The site on this PadR family transcriptional regulator from a Gemmatimonadota bacterium posed a problem of mixed chemistry: an antibody Fv had to span an acidic patch, an aromatic helical surface and an arginine-rich stretch. All structures and binding outcomes here were computed from modelled complexes, not measured.

Target: MAEPVELVPGTLDMLILKAVAGEALHGFGIARWIESVTGDRLSVEEGALYPALHRMEAKGWLASEWQRSNRGRRARFYRITEEGRRELAARRVRWEGSVWAVDRILDAGE

Starting Fv: VH: QVQLVESGAEVKKPGSSVKVSCKASGGSFNSGTISWVRQAPGRGLEWMGRFRPRFGKTNYAQNFPGRVTITADKSTSTVYMELRSLTSDDTAVYYCARFDMTFLDFVWGQGTMVTVSS VL: AIRMTQSPSTLSASVGDRVTITCRASQTIYSALAWYQQKPGKAPKLLIYDAGTLQSGVPSRFSGSGSGTEFTLTISSLQPDDFATYYCQQFFGPNSYTFGQGTRLEIK

This is the structural model for those sequences.
Amino acid sequence: MAEPVELVPGTLDMLILKAVAGEALHGFGIARWIESVTGDRLSVEEGALYPALHRMEAKGWLASEWQRSNRGRRARFYRITEEGRRELAARRVRWEGSVWAVDRILDAGE
Amino acid sequence: QVQLVESGAEVKKPGSSVKVSCKASGGSFNSGTISWVRQAPGRGLEWMGRFRPRFGKTNYAQNFPGRVTITADKSTSTVYMELRSLTSDDTAVYYCARFDMTFLDFVWGQGTMVTVSS
Amino acid sequence: AIRMTQSPSTLSASVGDRVTITCRASQTIYSALAWYQQKPGKAPKLLIYDAGTLQSGVPSRFSGSGSGTEFTLTISSLQPDDFATYYCQQFFGPNSYTFGQGTRLEIK
């Protein structure tokens, strides 16, 4: 079992945008994608997932519609919008900058 | 498909404990969440707690303070619920249920009757 | 824990009637709500999850609506097989999946 990591506060929306950038997914499919890609080191709980999806749809970054799942059942699927793609790109740039700054500080005096 | 088979009915005395098993078969043990739900005769459904096999994580209902322990044995795909300090109010059918929101699979065990009598 | 309150507790209706059962959460649960049907001696059967998504094999006369704190289950035209007890359940948390107290739907 891989050791869990804590989700960095404020990053969940970026991870959700990345999860749906390739194809639309239903909400728990998004959570499962994030968990799977990280080798189950991150877990996404309902209490974080639902507020994020609601907020991101209200901001226009996601849109949802009913579709058939891969099991043939009807589910609400979320897709990334053009606004969502721009937001993902912006968040990725900010994340990369933050990583650079932290690493520069941690490497100081080496 | 996933099937959940629970252990047999039990008769217990007040003050004792009961441990009910729930064996999962026909699917991935790690997928979804295993919950324990009880129902007293003529009463409603009462959620007791859950176990997420993939993450080894448990959560308990607040109305059973310190009385419920949920454990698992991954090698046998079995989840256990132990309820301690039994009273007659604990007489109920105890269900395990697997809720897999990713694949939209919802499966209930057959229920285990636990009777607590003085 | 989030409290779930159903109304009515008992409902009498005839075949062909439209019935509505209401579930209220003590705080927002967004759409993290499921509806179950239970017949005597049987485990509950999921009808609707995520507030409005109909489970496979459930007749289309069942529908769910609502978000936040107020939710409804509607049966558009009752059939004899629909007389049962109905429960709502929140699965939002934190760390709990509480049920409503149930609504017993009886034949008039």

Numbering is sequential along each chain. Binder residues are marked heavy or light; all others are the target's.

## Design 1

Tyrosine went in place of light Phe91, which lay against Phe28 and Tyr50, and phenylalanine in place of light Tyr97, which hydrogen-bonded to Glu46. Together they were predicted to be very detrimental to binding. No reliable pose emerged, leaving the cause uncertain.

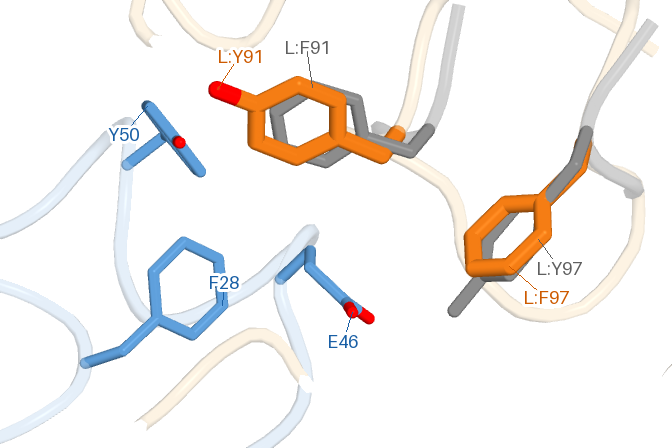
Light Phe91Tyr and Tyr97Phe overlaid on the earlier pose near Phe28, Glu46 and Tyr50, with old side chains gray, new ones orange and target residues blue. Each close-up shows one of several predicted models, with close polar atoms joined by dashes; only those that persist from model to model count as bonds in the text.

## Design 2

This design had serine in place of heavy Thr33, which made no steady contact, and phenylalanine in place of light Tyr30, which touched Tyr50, Pro51 and His54. The complex was expected to form far less readily. Its pose was too uncertain to explain why.

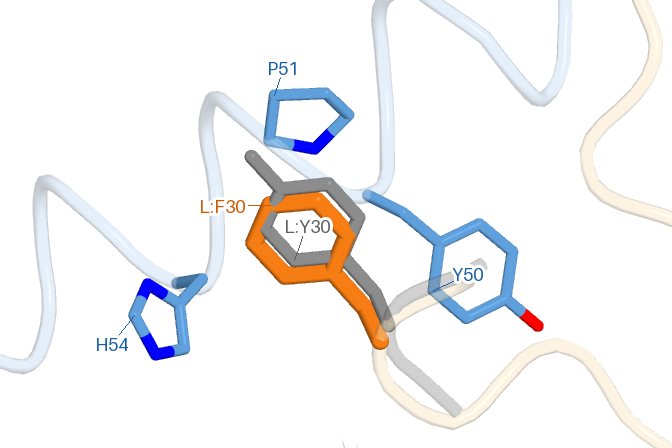
Light Tyr30Phe overlaid on the earlier pose near Tyr50, Pro51 and His54.

## Design 3

Isoleucine went in place of heavy Lys57, a salt-bridge partner of Glu45, and leucine in place of light Phe92, which covered Glu46, Gly47, Tyr50 and Pro51. In prediction, the variant outperformed the running best, and both edits were kept. Heavy Ile57 only grazed the target, while light Leu92 nestled against Gly47 and Tyr50, bonding backbone to backbone with Gly47. The smaller side chain may have allowed a closer approach.

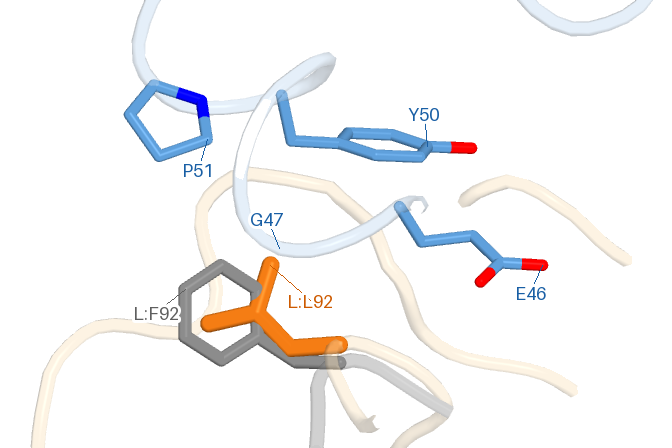
Light Phe92Leu beside Glu46, Gly47, Tyr50 and Pro51.

## Design 4

Serine went in place of light Thr53, which brushed Trp66, Arg74 and Ala75, and aspartate in place of light Leu54, which leaned on Arg73. The modelled interaction was strengthened, and both edits were carried forward. Light Ser53 settled against Ala75; light Asp54 retained Arg73 and added hydrogen bonds to Arg74's backbone. Small polar residues plausibly suited this basic strand.

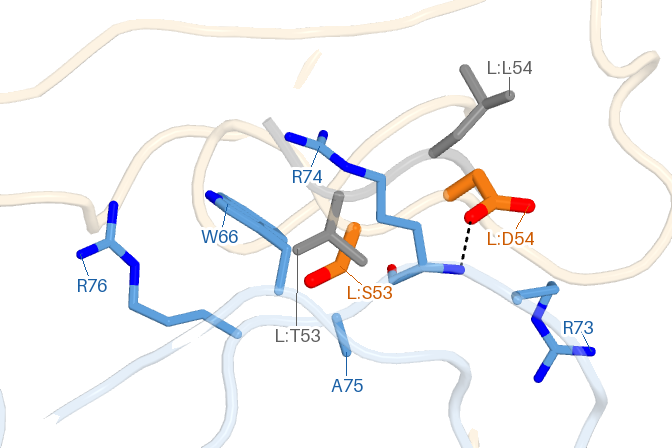
Light Thr53Ser and Leu54Asp near Trp66, Arg73, Arg74 and Ala75.

## Design 5

Tryptophan went in place of heavy Asn30, which grazed Met1, and alanine in place of light Tyr49, which touched Phe28. This did essentially nothing to predicted binding, so the running best stayed. Neither newcomer made steady contact, though heavy Phe103 gained a backbone hydrogen bond to Arg73, perhaps offsetting the lost packing.

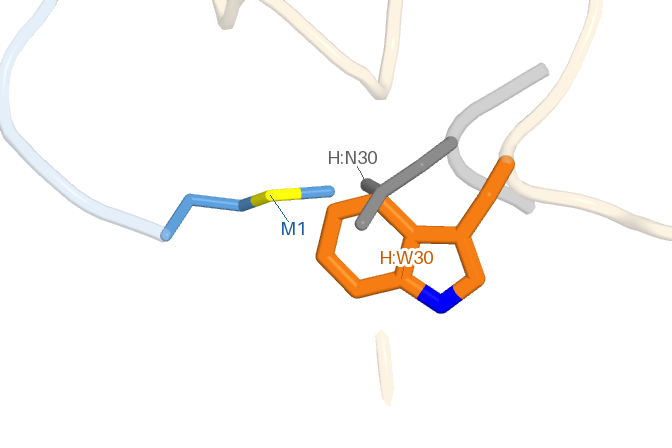
Heavy Asn30Trp with Met1.

## Design 6

Arginine went in place of heavy Met101, which rested on Phe28, and leucine in place of light Asp54, the partner of Arg73 and Arg74. The pair was predicted to be neutral and was not kept. Heavy Arg101 formed salt bridges with Glu35 and Glu46, while light Leu54 retained only the backbone-to-backbone bond with Arg74. A gain and a loss may have cancelled.

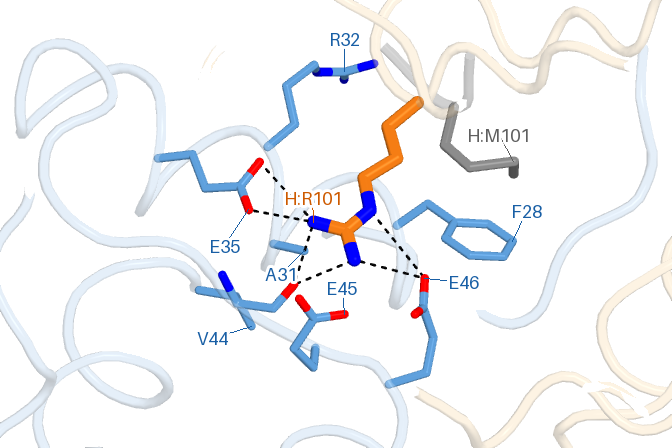
Heavy Met101Arg among Phe28, Arg32, Glu35 and Glu46.

## Design 7

Valine went in place of light Tyr30 and asparagine in place of light Leu92, the residues covering the surface from Gly47 to His54. The complex was expected to form far less readily. No dependable pose was found, but reduced hydrophobic coverage around Tyr50 was a possible cause.

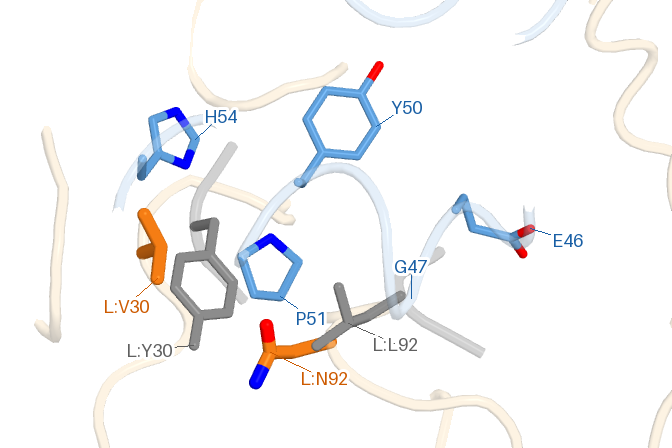
Light Tyr30Val and Leu92Asn near Gly47, Tyr50, Pro51 and His54.

## Design 8

Leucine went in place of light Tyr30, on Tyr50, Pro51 and His54, and arginine in place of light Ser56, which hydrogen-bonded to Arg73. The variant's predicted performance fell far below the running best. Light Leu30 kept the same neighbours, but light Arg56 crowded Arg71 and Arg73, suggesting charge repulsion. Heavy Arg52 also lost its salt bridge to Glu45.

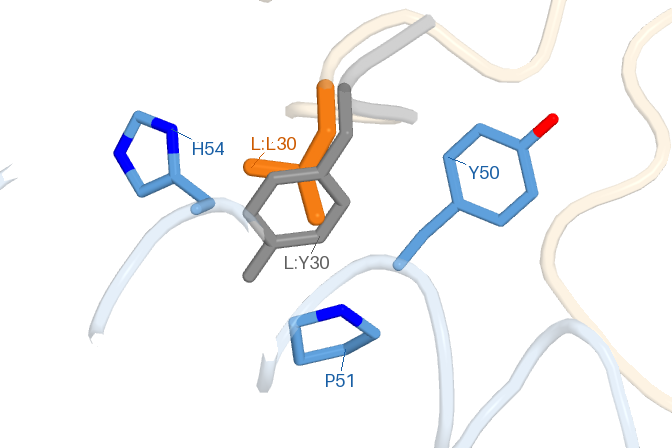
Light Tyr30Leu beside Tyr50, Pro51 and His54.

## Design 9

Phenylalanine went in place of light Tyr30, on the Tyr50 helix, and leucine in place of light Asp54, bonded to Arg74. The computed interaction was greatly weakened. Light Phe30 preserved the packing, whereas light Leu54 lost the bonds and scarcely reached Arg73. That loss probably mattered, with no heavy Arg101 to compensate.

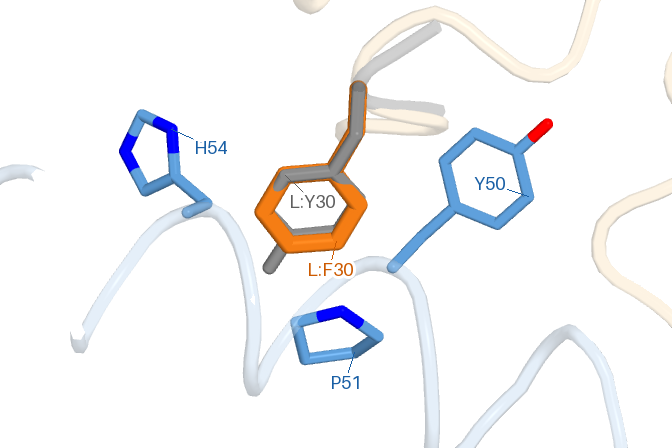
Light Tyr30Phe against Tyr50, Pro51 and His54.

## Design 10

Aspartate went in place of heavy Asn30, which skimmed Met1, and serine in place of light Gly52, whose backbone bonded to Arg74. The effect on predicted binding was essentially nil, and neither was kept. Heavy Asp30 made no steady contact; light Ser52 held the bond and touched Trp66, so a small side chain apparently fitted.

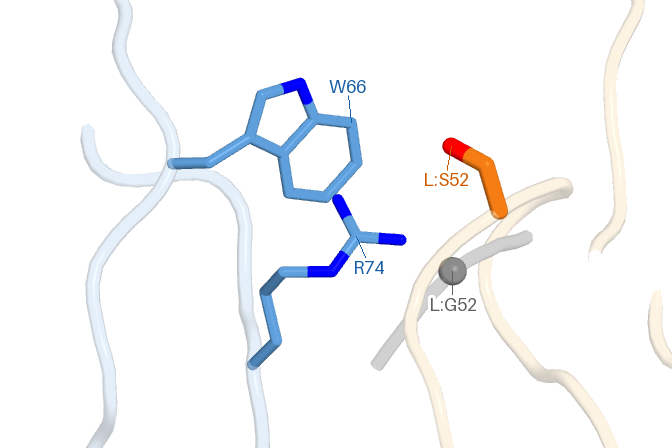
Light Gly52Ser near Trp66 and Arg74.

## Design 11

Methionine went in place of heavy Arg52, salt-bridged to Glu35 and Glu45, and tyrosine in place of heavy Phe55, which lay on Glu35, Asp40 and Ser43. These edits were predicted to be strongly detrimental. Heavy Met52 merely touched Glu45, heavy Tyr55 shifted toward Pro4 and Val5, and heavy Arg54 lost its Asp40 salt bridge. New hydrogen bonds seemingly could not replace the charge pairing.

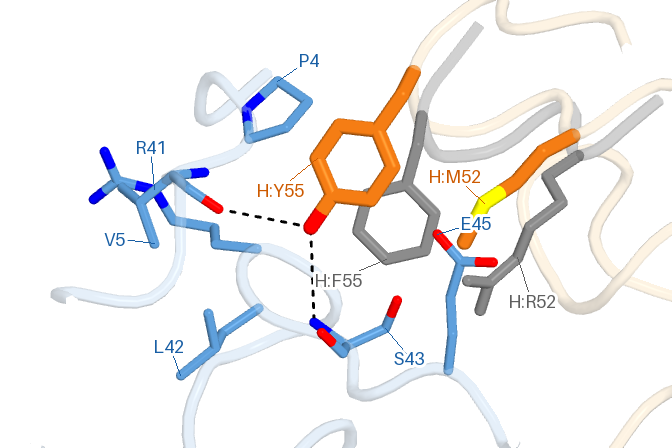
Heavy Arg52Met and Phe55Tyr near Pro4, Val5, Ser43 and Glu45, with the old binder overlaid on the new pose.

## Design 12

Glutamine went in place of light Asp54 and alanine in place of light Ser56, which hydrogen-bonded to Arg74 and Arg73 respectively. The complex was expected to form less readily. Light Gln54 kept only the backbone-to-backbone bond, and light Ala56 touched Arg73 without bonding. Thinner polar contact likely explained the decline.

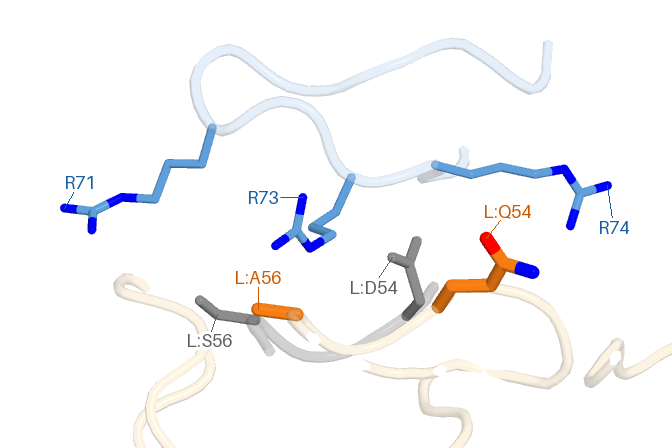
Light Asp54Gln and Ser56Ala near Arg71, Arg73 and Arg74.

## Design 13

Phenylalanine went in place of light Tyr30, on the Tyr50 helix, and alanine in place of light Ser56, bonded to Arg73. The variant was predicted to perform on par with the running best, which stayed. Light Phe30 packed as before, and light Ala56 lost steady contact. Both hydroxyls looked dispensable here, pointing to the loss of light Asp54 in designs 9 and 12.

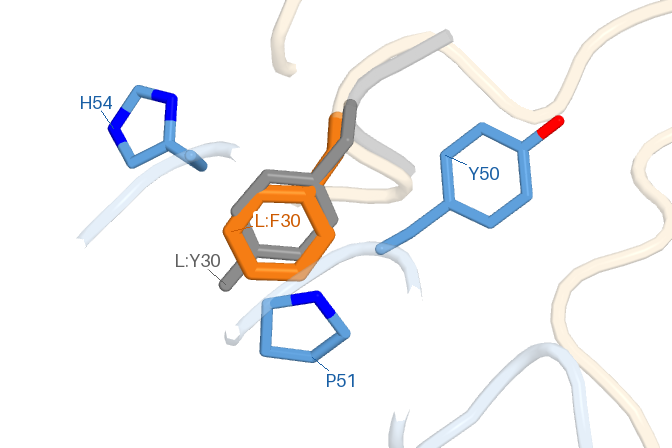
Light Tyr30Phe with Tyr50, Pro51 and His54.

## Design 14

Isoleucine went in place of heavy Arg54, salt-bridged to Asp40, and glycine in place of light Ser56, bonded to Arg73. The modelled interaction was preserved, without displacing the running best. Heavy Ile54 still touched Asp40, and light Gly56 grazed Arg73. Heavy Arg52 lost its Glu45 bridge, but fresh heavy-chain packing on His26 and Phe28 may have compensated.

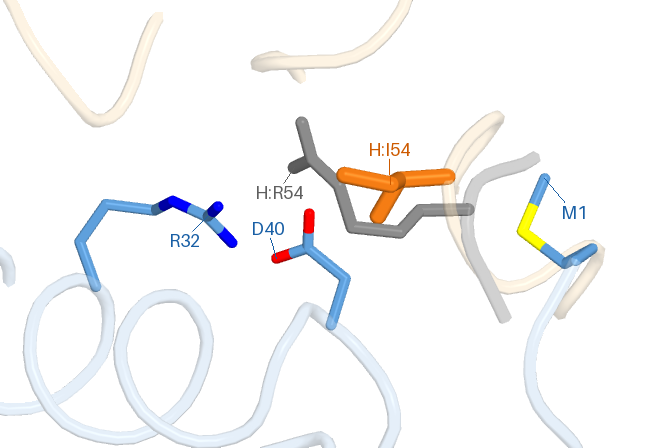
Heavy Arg54Ile near Met1, Arg32 and Asp40.

## Design 15

Arginine went in place of light Ser31, which just reached Tyr50, and aspartate in place of light Ser56, bonded to Arg73. This improved predicted binding, and both edits were carried forward. Light Arg31 lay against Tyr50 and hydrogen-bonded to Tyr78, despite adjoining the like-charged Arg76. Light Asp56 formed a salt bridge with Arg73. Either could have supplied the gain.

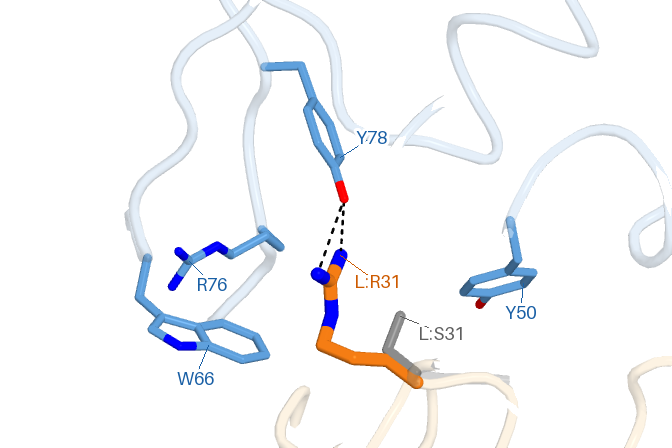
Light Ser31Arg among Tyr50, Trp66, Arg76 and Tyr78.

## Design 16

Tyrosine went in place of both heavy Phe106, which had no steady contact, and light Gly52, backbone-bonded to Arg74. The pair was predicted to be highly detrimental. Heavy Tyr106 stayed clear of the target, while light Tyr52 met Trp66 and hydrogen-bonded to Arg74. Its bulk may have shifted the Fv, since light Leu92 left Tyr50 and heavy Arg52 left Glu45.

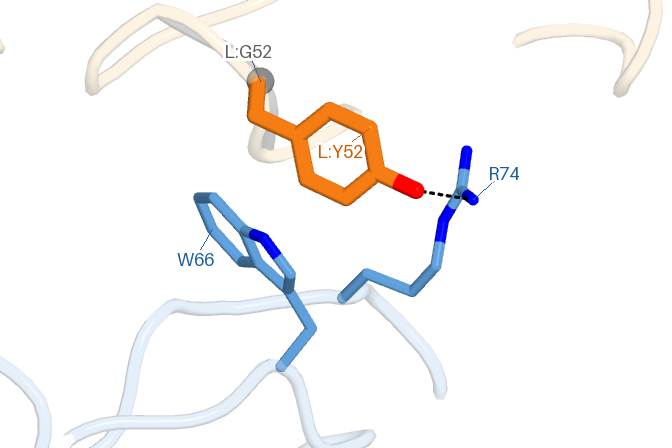
Light Gly52Tyr beside Trp66 and Arg74.

## Design 17

Aspartate went in place of light Ser53, bonded to Arg74's backbone, and lysine in place of light Leu92, on Gly47 and Tyr50. The complex was expected to form far less readily. With no trustworthy pose, the cost of burying new charges was only a guess.

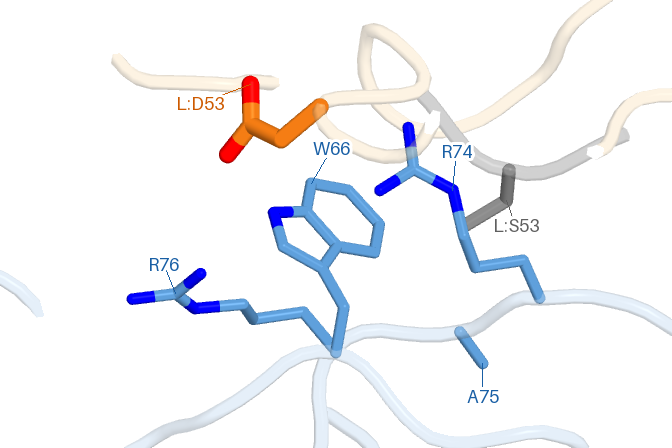
Light Ser53Asp overlaid on the earlier pose near Trp66, Arg74, Ala75 and Arg76.

## What the target wanted

Design 15 was best overall, with a confidently modelled interface and predicted binding far better than the start. It carried heavy Ile57 and light Arg31, Ser53, Asp54, Asp56 and Leu92.

Final Fv: VH: QVQLVESGAEVKKPGSSVKVSCKASGGSFNSGTISWVRQAPGRGLEWMGRFRPRFGITNYAQNFPGRVTITADKSTSTVYMELRSLTSDDTAVYYCARFDMTFLDFVWGQGTMVTVSS VL: AIRMTQSPSTLSASVGDRVTITCRASQTIYRALAWYQQKPGKAPKLLIYDAGSDQDGVPSRFSGSGSGTEFTLTISSLQPDDFATYYCQQFLGPNSYTFGQGTRLEIK

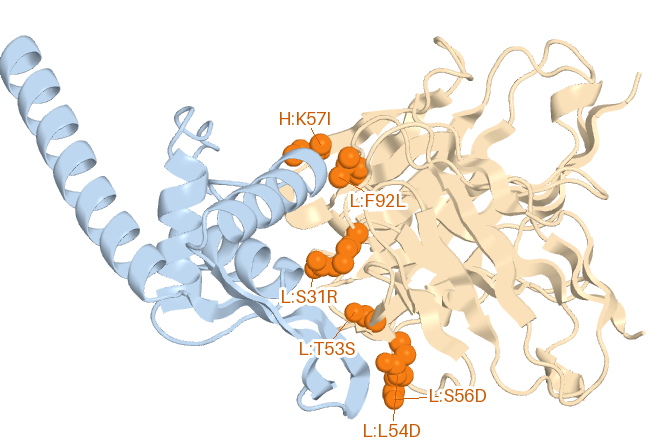
The final complex, with the target pale blue, the binder pale orange and changed side chains as orange spheres.

With edits always paired, individual credit remained an inference. At the acidic patch, the predictions favored heavy Arg50 and Arg52 facing Glu35 and Glu45, flanked by heavy Phe55; charge at heavy 54 and 57 looked optional. Around Tyr50 they favored aromatics at light 30 and 91, leucine at light 92, and arginine at light 31 reaching Tyr78. Along Arg73 and Arg74 they favored small residues at light 52 and 53 and aspartates at light 54 and 56.

They argued against variants with bulk at light 52, positive charge at light 56, polar or aliphatic replacements at light 92 and 30 respectively, or loss of heavy Arg52's charge.